# Fitting a nanobody to a DEP domain-containing protein

An isoleucine in a loop, with helices nearby, offers a hydrophobic foothold on the target, a DEP domain-containing protein from Cyanobacteriota. All structures and binding effects described here are computed, and none is measured.

Target sequence: MNIETAKQKVFALLLMRFKLSTIDSFEITKDWLKNHPDNDWNTLESCLKNNLMRLENNKLVEIYDQRIITLVNDLRGKEGLEIKDRKYRLTTYHKCFVGSEAIEWMEKRYILSKSEAIRLGQELIDLKIIHHVTDDHEFKNGFFFYRFYLDE

Starting nanobody: AVQLQASGGGFVQPGGSLRLSCAASGFTFDLNAIGWFRQAPGKEREFVSYIQVLYGTTYYADSVKGRFTISRDNSKNTVYLQMNSLRAEDTATYYCAKLRFNGSGTVPEEYDYWGQGTQVTVSS

A model of the two together, with the target as the first chain:
Amino acid sequence: MNIETAKQKVFALLLMRFKLSTIDSFEITKDWLKNHPDNDWNTLESCLKNNLMRLENNKLVEIYDQRIITLVNDLRGKEGLEIKDRKYRLTTYHKCFVGSEAIEWMEKRYILSKSEAIRLGQELIDLKIIHHVTDDHEFKNGFFFYRFYLDE
Amino acid sequence: AVQLQASGGGFVQPGGSLRLSCAASGFTFDLNAIGWFRQAPGKEREFVSYIQVLYGTTYYADSVKGRFTISRDNSKNTVYLQMNSLRAEDTATYYCAKLRFNGSGTVPEEYDYWGQGTQVTVSS
């Protein structure tokens, strides 16, 4: 994505979520990028789009530690999970992903064992980032549907 | 920017030891795998070892298993390669690299960022 498009989306997200003026958005993003030199406008857009930032004392602050932020941005990125509407019996579950597919994805992406991938996915449930679509299960290897809360 | 800086190479006699370091920045260290590769003059880059940083899972090429140990220090964003019982065949430029998405960890094409190499010379 080119930088101008990412910058425009960041300003739109800051207005929508935090009611920030263009002037305040410019100052706040300039400050954040200065203090995060390894990140760019695309990273900032992903973090805002994926509900990984809050506004505190006129500064953008990450809600989670960096590994969780990176994990969520990876899972929801272009090469991430297949998040889509799914039918099971007579019910359509919107914007969900399959537990076994997510575990396989994490095993390959991060070179994890199956138990390590399950543990990592369970952290997302514990942090209230994802949940089982009917809240009946922990994060499990199998045909179980999970959804990001931001997709509710 | 992603940066990997390998250091700790040098000249050592057969049977000796060296410890290589790979300092990493510009990416989330804890969610990545870091690999060591080596290249002797006129040869292809050869896999040595990798570590999955999050939980410390390691893998070694058969040629170094039992002699080399890969480890990490997350507080310093640094991966180490302890090389013991060094042989002349271990003489090479050693590189550390960051694994890219969807890799097995054992071939150079699976790594997207490479550090500058550090020379290891094992000679009597």

Numbering is sequential along each chain and follows no antibody scheme. The isoleucine is target Ile111, and the binder approaches the site with its loops CDR1, CDR2 and CDR3. Each design makes one substitution in the template, the best design so far, and is compared with it.

## Aspartate in place of Tyr55

What does a short acid do at this aromatic CDR2 position?

Result: Computed binding goes down. Tyrosine lies against target Leu112, Glu116 and Arg119, whereas the aspartate design cannot be placed reliably. Losing the ring's broad surface is a plausible cause.

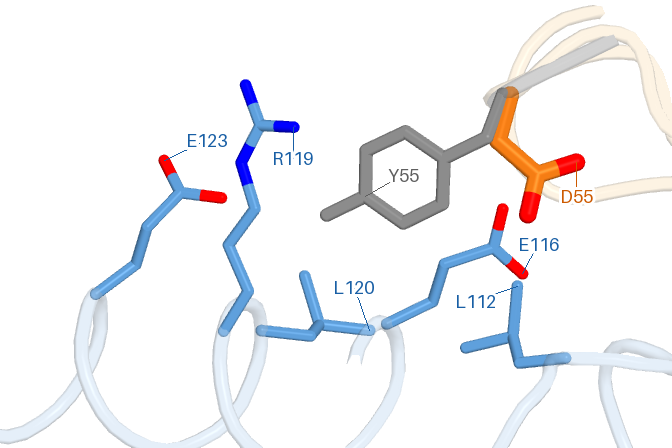
Aspartate (orange) in place of Tyr55 (gray), overlaid on the template's pose, with target residues including Leu112, Glu116 and Arg119 in blue. Throughout, dashed lines are the polar contacts of just the one model drawn; some don't hold up in repeat predictions, and the text doesn't count them.

## Leucine in place of Tyr50

How does an aliphatic side chain compare with this CDR2 ring?

Result: Predicted affinity is lower. Tyrosine rests on target Ile111. The leucine design has no dependable pose, so a poorer fit against that residue is only an inference.

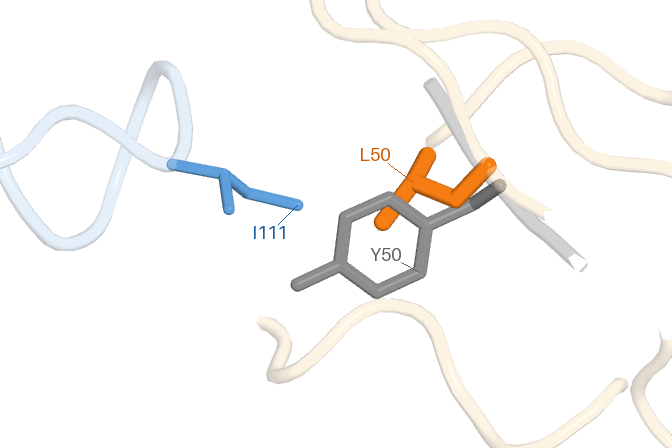
Leucine in place of Tyr50, with target Ile111.

## Glycine in place of Tyr55

What follows from removing this CDR2 side chain altogether?

Result: Glycine is predicted to weaken binding, and the pose is uncertain. Since glycine and aspartate both fall short, the likely shared cause is lost ring packing against target Leu112, Glu116 and Arg119.

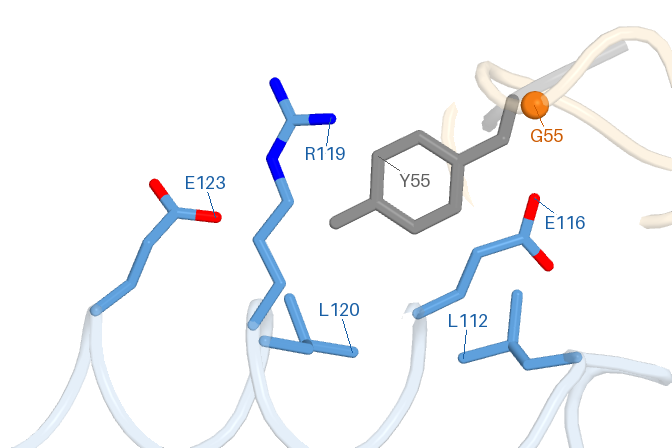
Glycine in place of Tyr55, overlaid on the template's pose, with target Leu112, Glu116 and Arg119.

## Valine in place of Ala33

What do two more methyl groups change in CDR1?

Result: Computed binding goes up, and this design becomes the template. Alanine only grazes target Ile111, while valine settles against it. The added hydrophobic contact appears to outweigh binder Gln52 losing touch with the same residue.

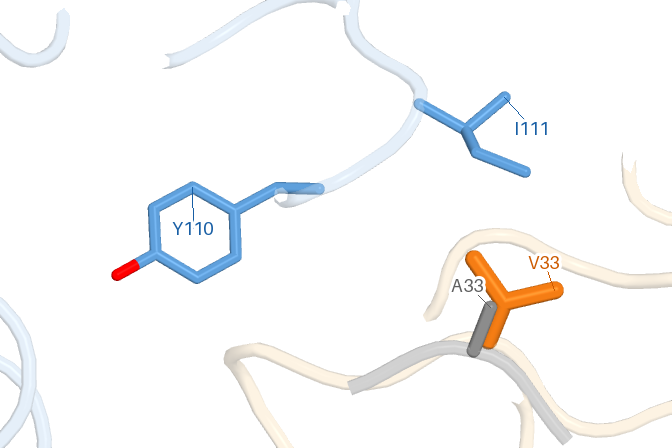
Valine in place of Ala33, with target Tyr110 and Ile111.

## Aspartate in place of Phe101

How does exchanging a ring for a charge affect CDR3?

Result: Predicted affinity is about the same, so the template stays. Phenylalanine contacts target Trp105 and Arg109. Aspartate forms a salt bridge with Arg109, but gives up Trp105 and sits near the target's negative Glu79. These effects may cancel.

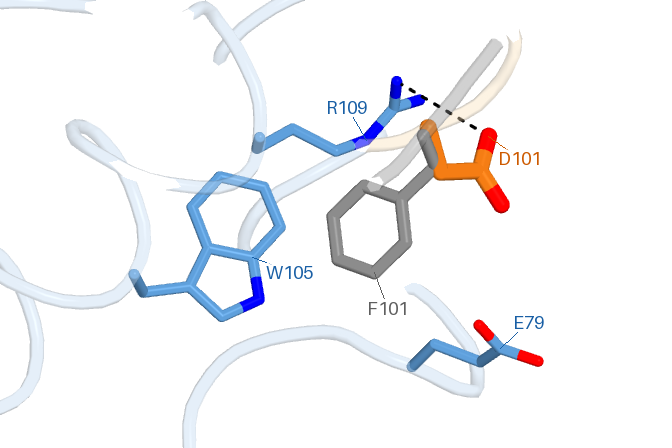
Aspartate in place of Phe101, with target Glu79, Trp105 and Arg109.

## Isoleucine in place of Leu31

Does it matter where this CDR1 side chain branches?

Result: Isoleucine is predicted to strengthen binding and is carried forward. It retains leucine's contacts with target Thr70, Leu71 and Tyr110, but leaves Arg67. The pose shifts: binder Gly26 gains a backbone hydrogen bond with target Asp38, and binder Val33 reaches Tyr110.

Meanwhile, binder Thr28, Leu54 and Tyr55 lose some packing, and binder Lys98 nears the like-charged target Arg109. With so much moving, no single contact explains the gain.

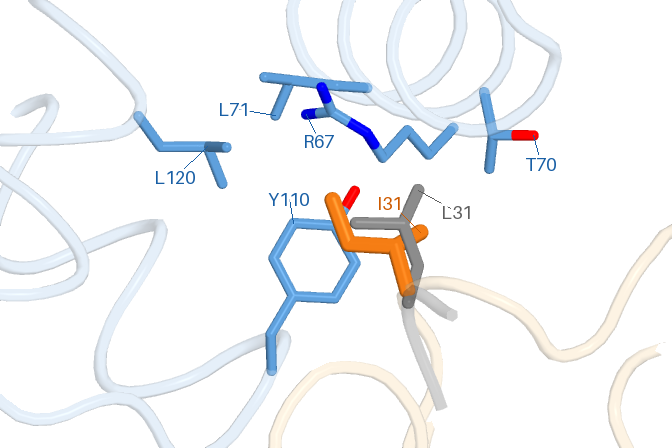
Isoleucine in place of Leu31, with target Arg67, Thr70, Leu71 and Tyr110.

## Arginine in place of Ser104

What happens when this small CDR3 residue becomes long and positive?

Result: Computed binding goes down. Serine has no lasting contact, and arginine merely brushes target Ile111. The cost may be indirect: although binder Thr28 regains packing, binder Gly26 loses its bond to target Asp38 and binder Arg100 leaves target Glu79.

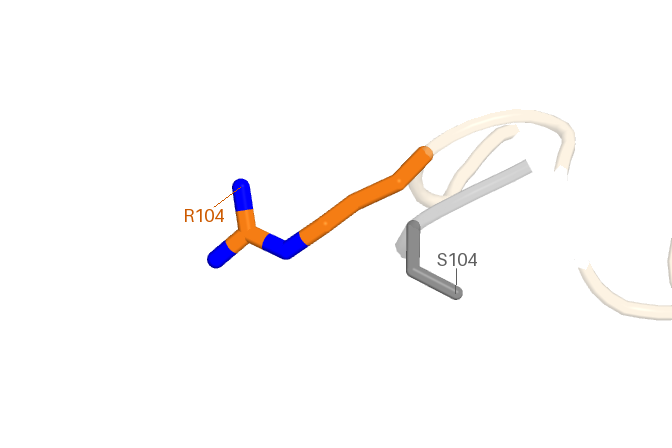
Arginine in place of Ser104, with no target residue near enough to draw.

## Glutamate in place of Asn102

How does a longer acid compare with this CDR3 amide?

Result: Predicted affinity is far lower. Asparagine touches target Lys108 and Ile111 and bonds to Lys108 backbone to backbone. Glutamate makes a salt bridge with Lys108 but loses that bond and the Ile111 contact. Binder Arg100 also loses its hold on target Glu79 and Arg109. A charge pair seems poor compensation for a closely seated backbone.

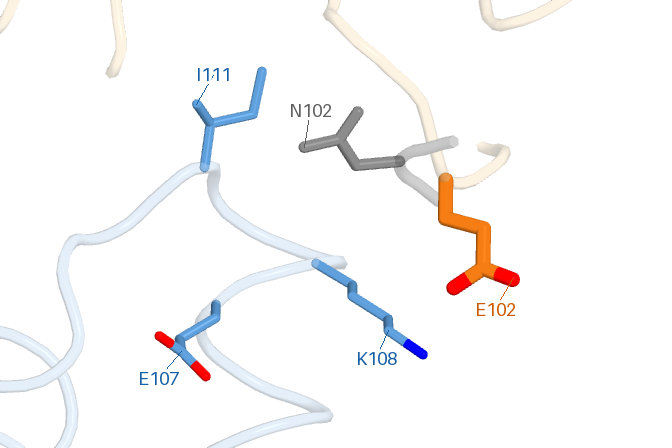
Glutamate in place of Asn102, with target Glu107, Lys108 and Ile111.

## Leucine in place of Asp30

What if this acidic CDR1 position turns hydrophobic?

Result: The substitution is predicted to weaken binding. Aspartate lies against target Arg67 and hydrogen-bonds to its backbone. Leucine, in a different pose, meets target Arg119, Leu120 and Glu123 instead, suggesting that aspartate helps locate CDR1.

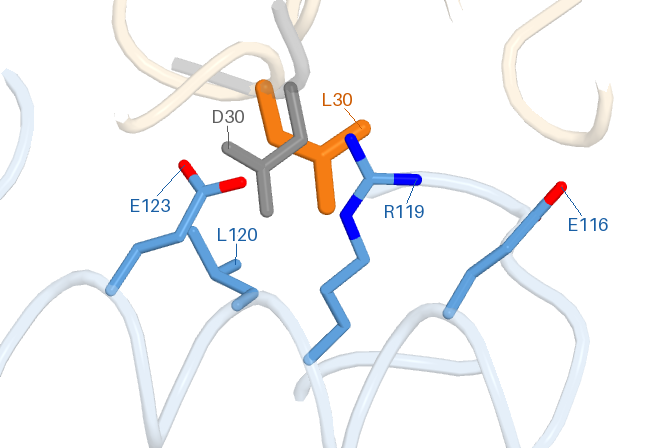
Leucine in place of Asp30, with the template overlaid on the new pose near target Arg119, Leu120 and Glu123.

## Isoleucine in place of Leu99

What does branching nearer the backbone do in CDR3?

Result: Computed binding goes down. Both isomers touch target Ile111, so that contact does not explain the difference. Elsewhere, binder Thr28, Leu54 and Tyr55 gain packing, while binder Gly26, Asp30 and Val33 lose contacts, apparently an unfavorable trade.

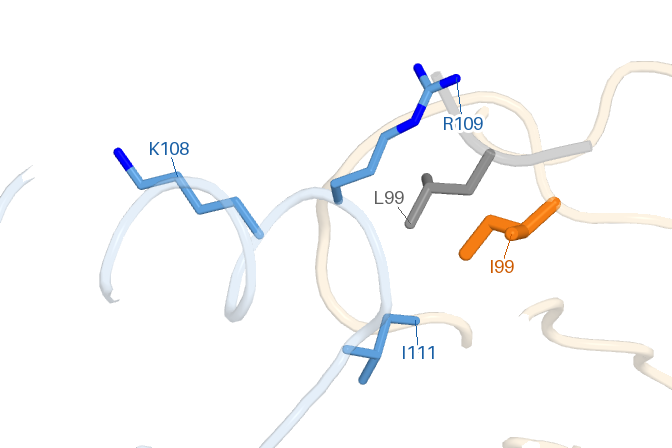
Isoleucine in place of Leu99, with target Lys108, Arg109 and Ile111.

## Glutamate in place of Asp30

How does the same charge fare on a longer CDR1 side chain?

Result: Predicted affinity is lower. Glutamate still touches target Arg67 but lacks aspartate's hydrogen bond to its backbone, and binder Thr28 and Ile31 gain contacts without making up the difference. Together with the leucine design, this suggests that both aspartate's length and its polarity matter.

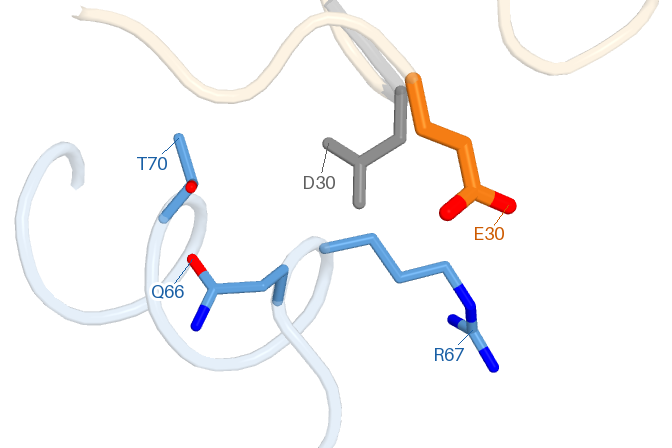
Glutamate in place of Asp30, with target Gln66, Arg67 and Thr70.

## Proline in place of Phe101

What comes of restricting the CDR3 backbone here?

Result: Predicted affinity is higher, and proline joins the template. Phenylalanine by now only skims target Lys108, whereas proline sits against target Arg109. The pose shifts, bringing binder Leu54 onto target Leu112 and Leu120 and binder Thr28 onto target Thr70, while binder Gly26, Val33 and Tyr55 give up contacts. Proline may hold the loop in a suitable shape.

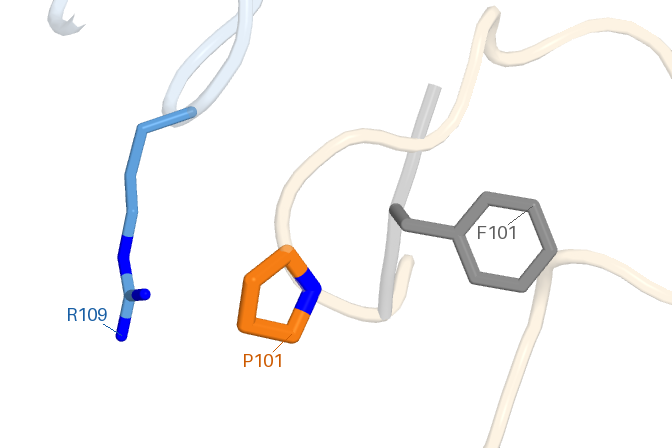
Proline in place of Phe101, with the earlier binder overlaid on the new pose near target Arg109.

## Leucine in place of Gly105

What does adding a hydrophobic side chain do at this CDR3 position?

Result: Computed binding goes down sharply. Leucine rests on target Ile111, which glycine hardly reaches. However, binder Ile31 leaves target Thr70 and Leu71, and binder Asn102 loses its backbone bond with target Arg109. The added bulk or lost flexibility probably unseats the binder.

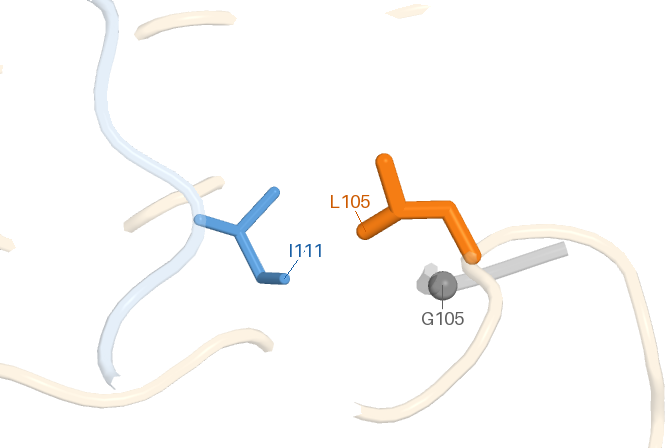
Leucine in place of Gly105, with target Ile111.

## Tyrosine in place of Thr28

What if this CDR1 hydroxyl is carried on a large ring?

Result: Tyrosine is predicted to weaken binding greatly. Threonine fits against target Gln66, Arg67 and Thr70, hydrogen-bonding to Thr70. Tyrosine reaches target Ile69 and bonds to target Glu62, but loses Arg67 and the Thr70 bond. Binder Tyr55 and Asn102 also lose hydrogen bonds, so the ring seems to disturb the wider interface.

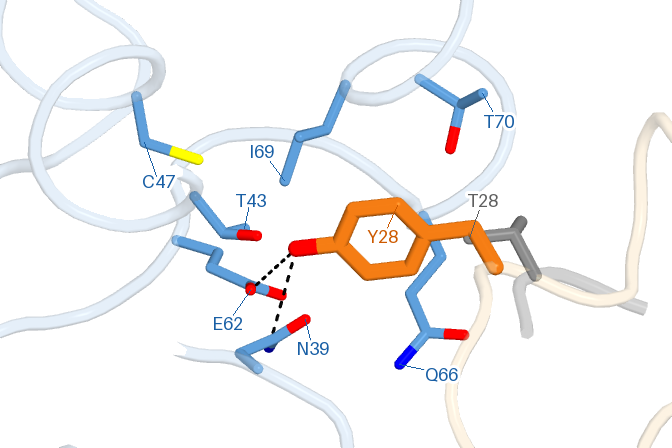
Tyrosine in place of Thr28, with target Glu62, Gln66, Ile69 and Thr70.

## Arginine in place of Pro101

How does a flexible, positive residue compare with proline in CDR3?

Result: Predicted affinity is much lower. Proline leans on target Arg109, but arginine finds no stable partner. Despite some new packing elsewhere, binder Tyr55 and Thr57 lose hydrogen bonds to target Glu123 and Glu116, respectively. A looser loop and repulsion from Arg109 could both contribute.

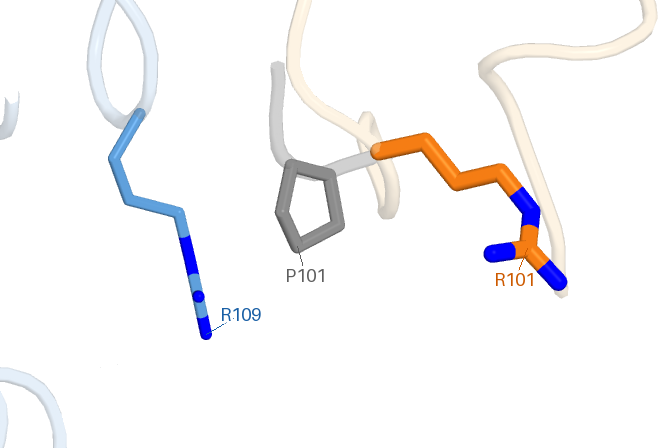
Arginine in place of Pro101, with target Arg109.

## What the target wants from a binder

The best design carries isoleucine in place of Leu31, valine in place of Ala33 and proline in place of Phe101. Its predicted affinity is far higher than the starting nanobody's, and its interface is modelled with confidence.

Final sequence: AVQLQASGGGFVQPGGSLRLSCAASGFTFDINVIGWFRQAPGKEREFVSYIQVLYGTTYYADSVKGRFTISRDNSKNTVYLQMNSLRAEDTATYYCAKLRPNGSGTVPEEYDYWGQGTQVTVSS

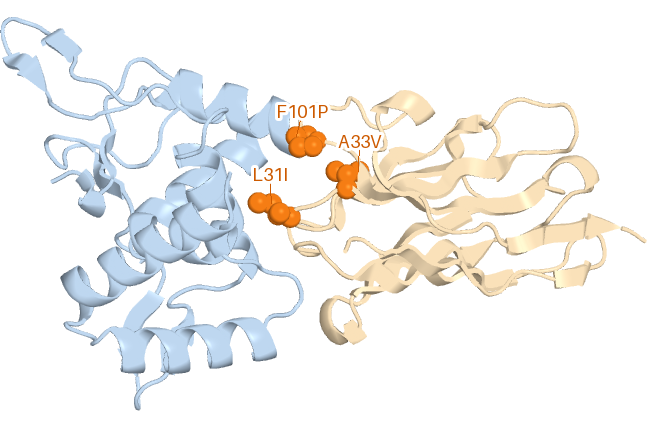
The final complex, with the target pale blue, the binder pale orange and the substituted side chains as orange spheres.

The predictions favor hydrophobic cover for target Ile111 from binder Val33, Tyr50 and Leu99, with Gln52 alongside. In CDR1, they favor isoleucine at 31 against target Thr70, Leu71 and Tyr110, and the short polar Thr28 and Asp30 beside target Arg67. In CDR2, Leu54 covers target Leu112 and Leu120, Thr57 bonds to target Glu116, and position 55 does best with its aromatic ring against target Glu116 and Arg119. In CDR3, they favor proline at 101 and asparagine at 102 against target Arg109, with the asparagine bonding to its backbone.

They disfavor removing the rings at binder positions 50 and 55, adding bulk at 28, 104 or 105, replacing Asp30 with leucine or glutamate, and placing isoleucine at 99, arginine at 101 or glutamate at 102. In these models, a new salt bridge or hydrophobic contact is worth little if it costs the fit of the surrounding loops.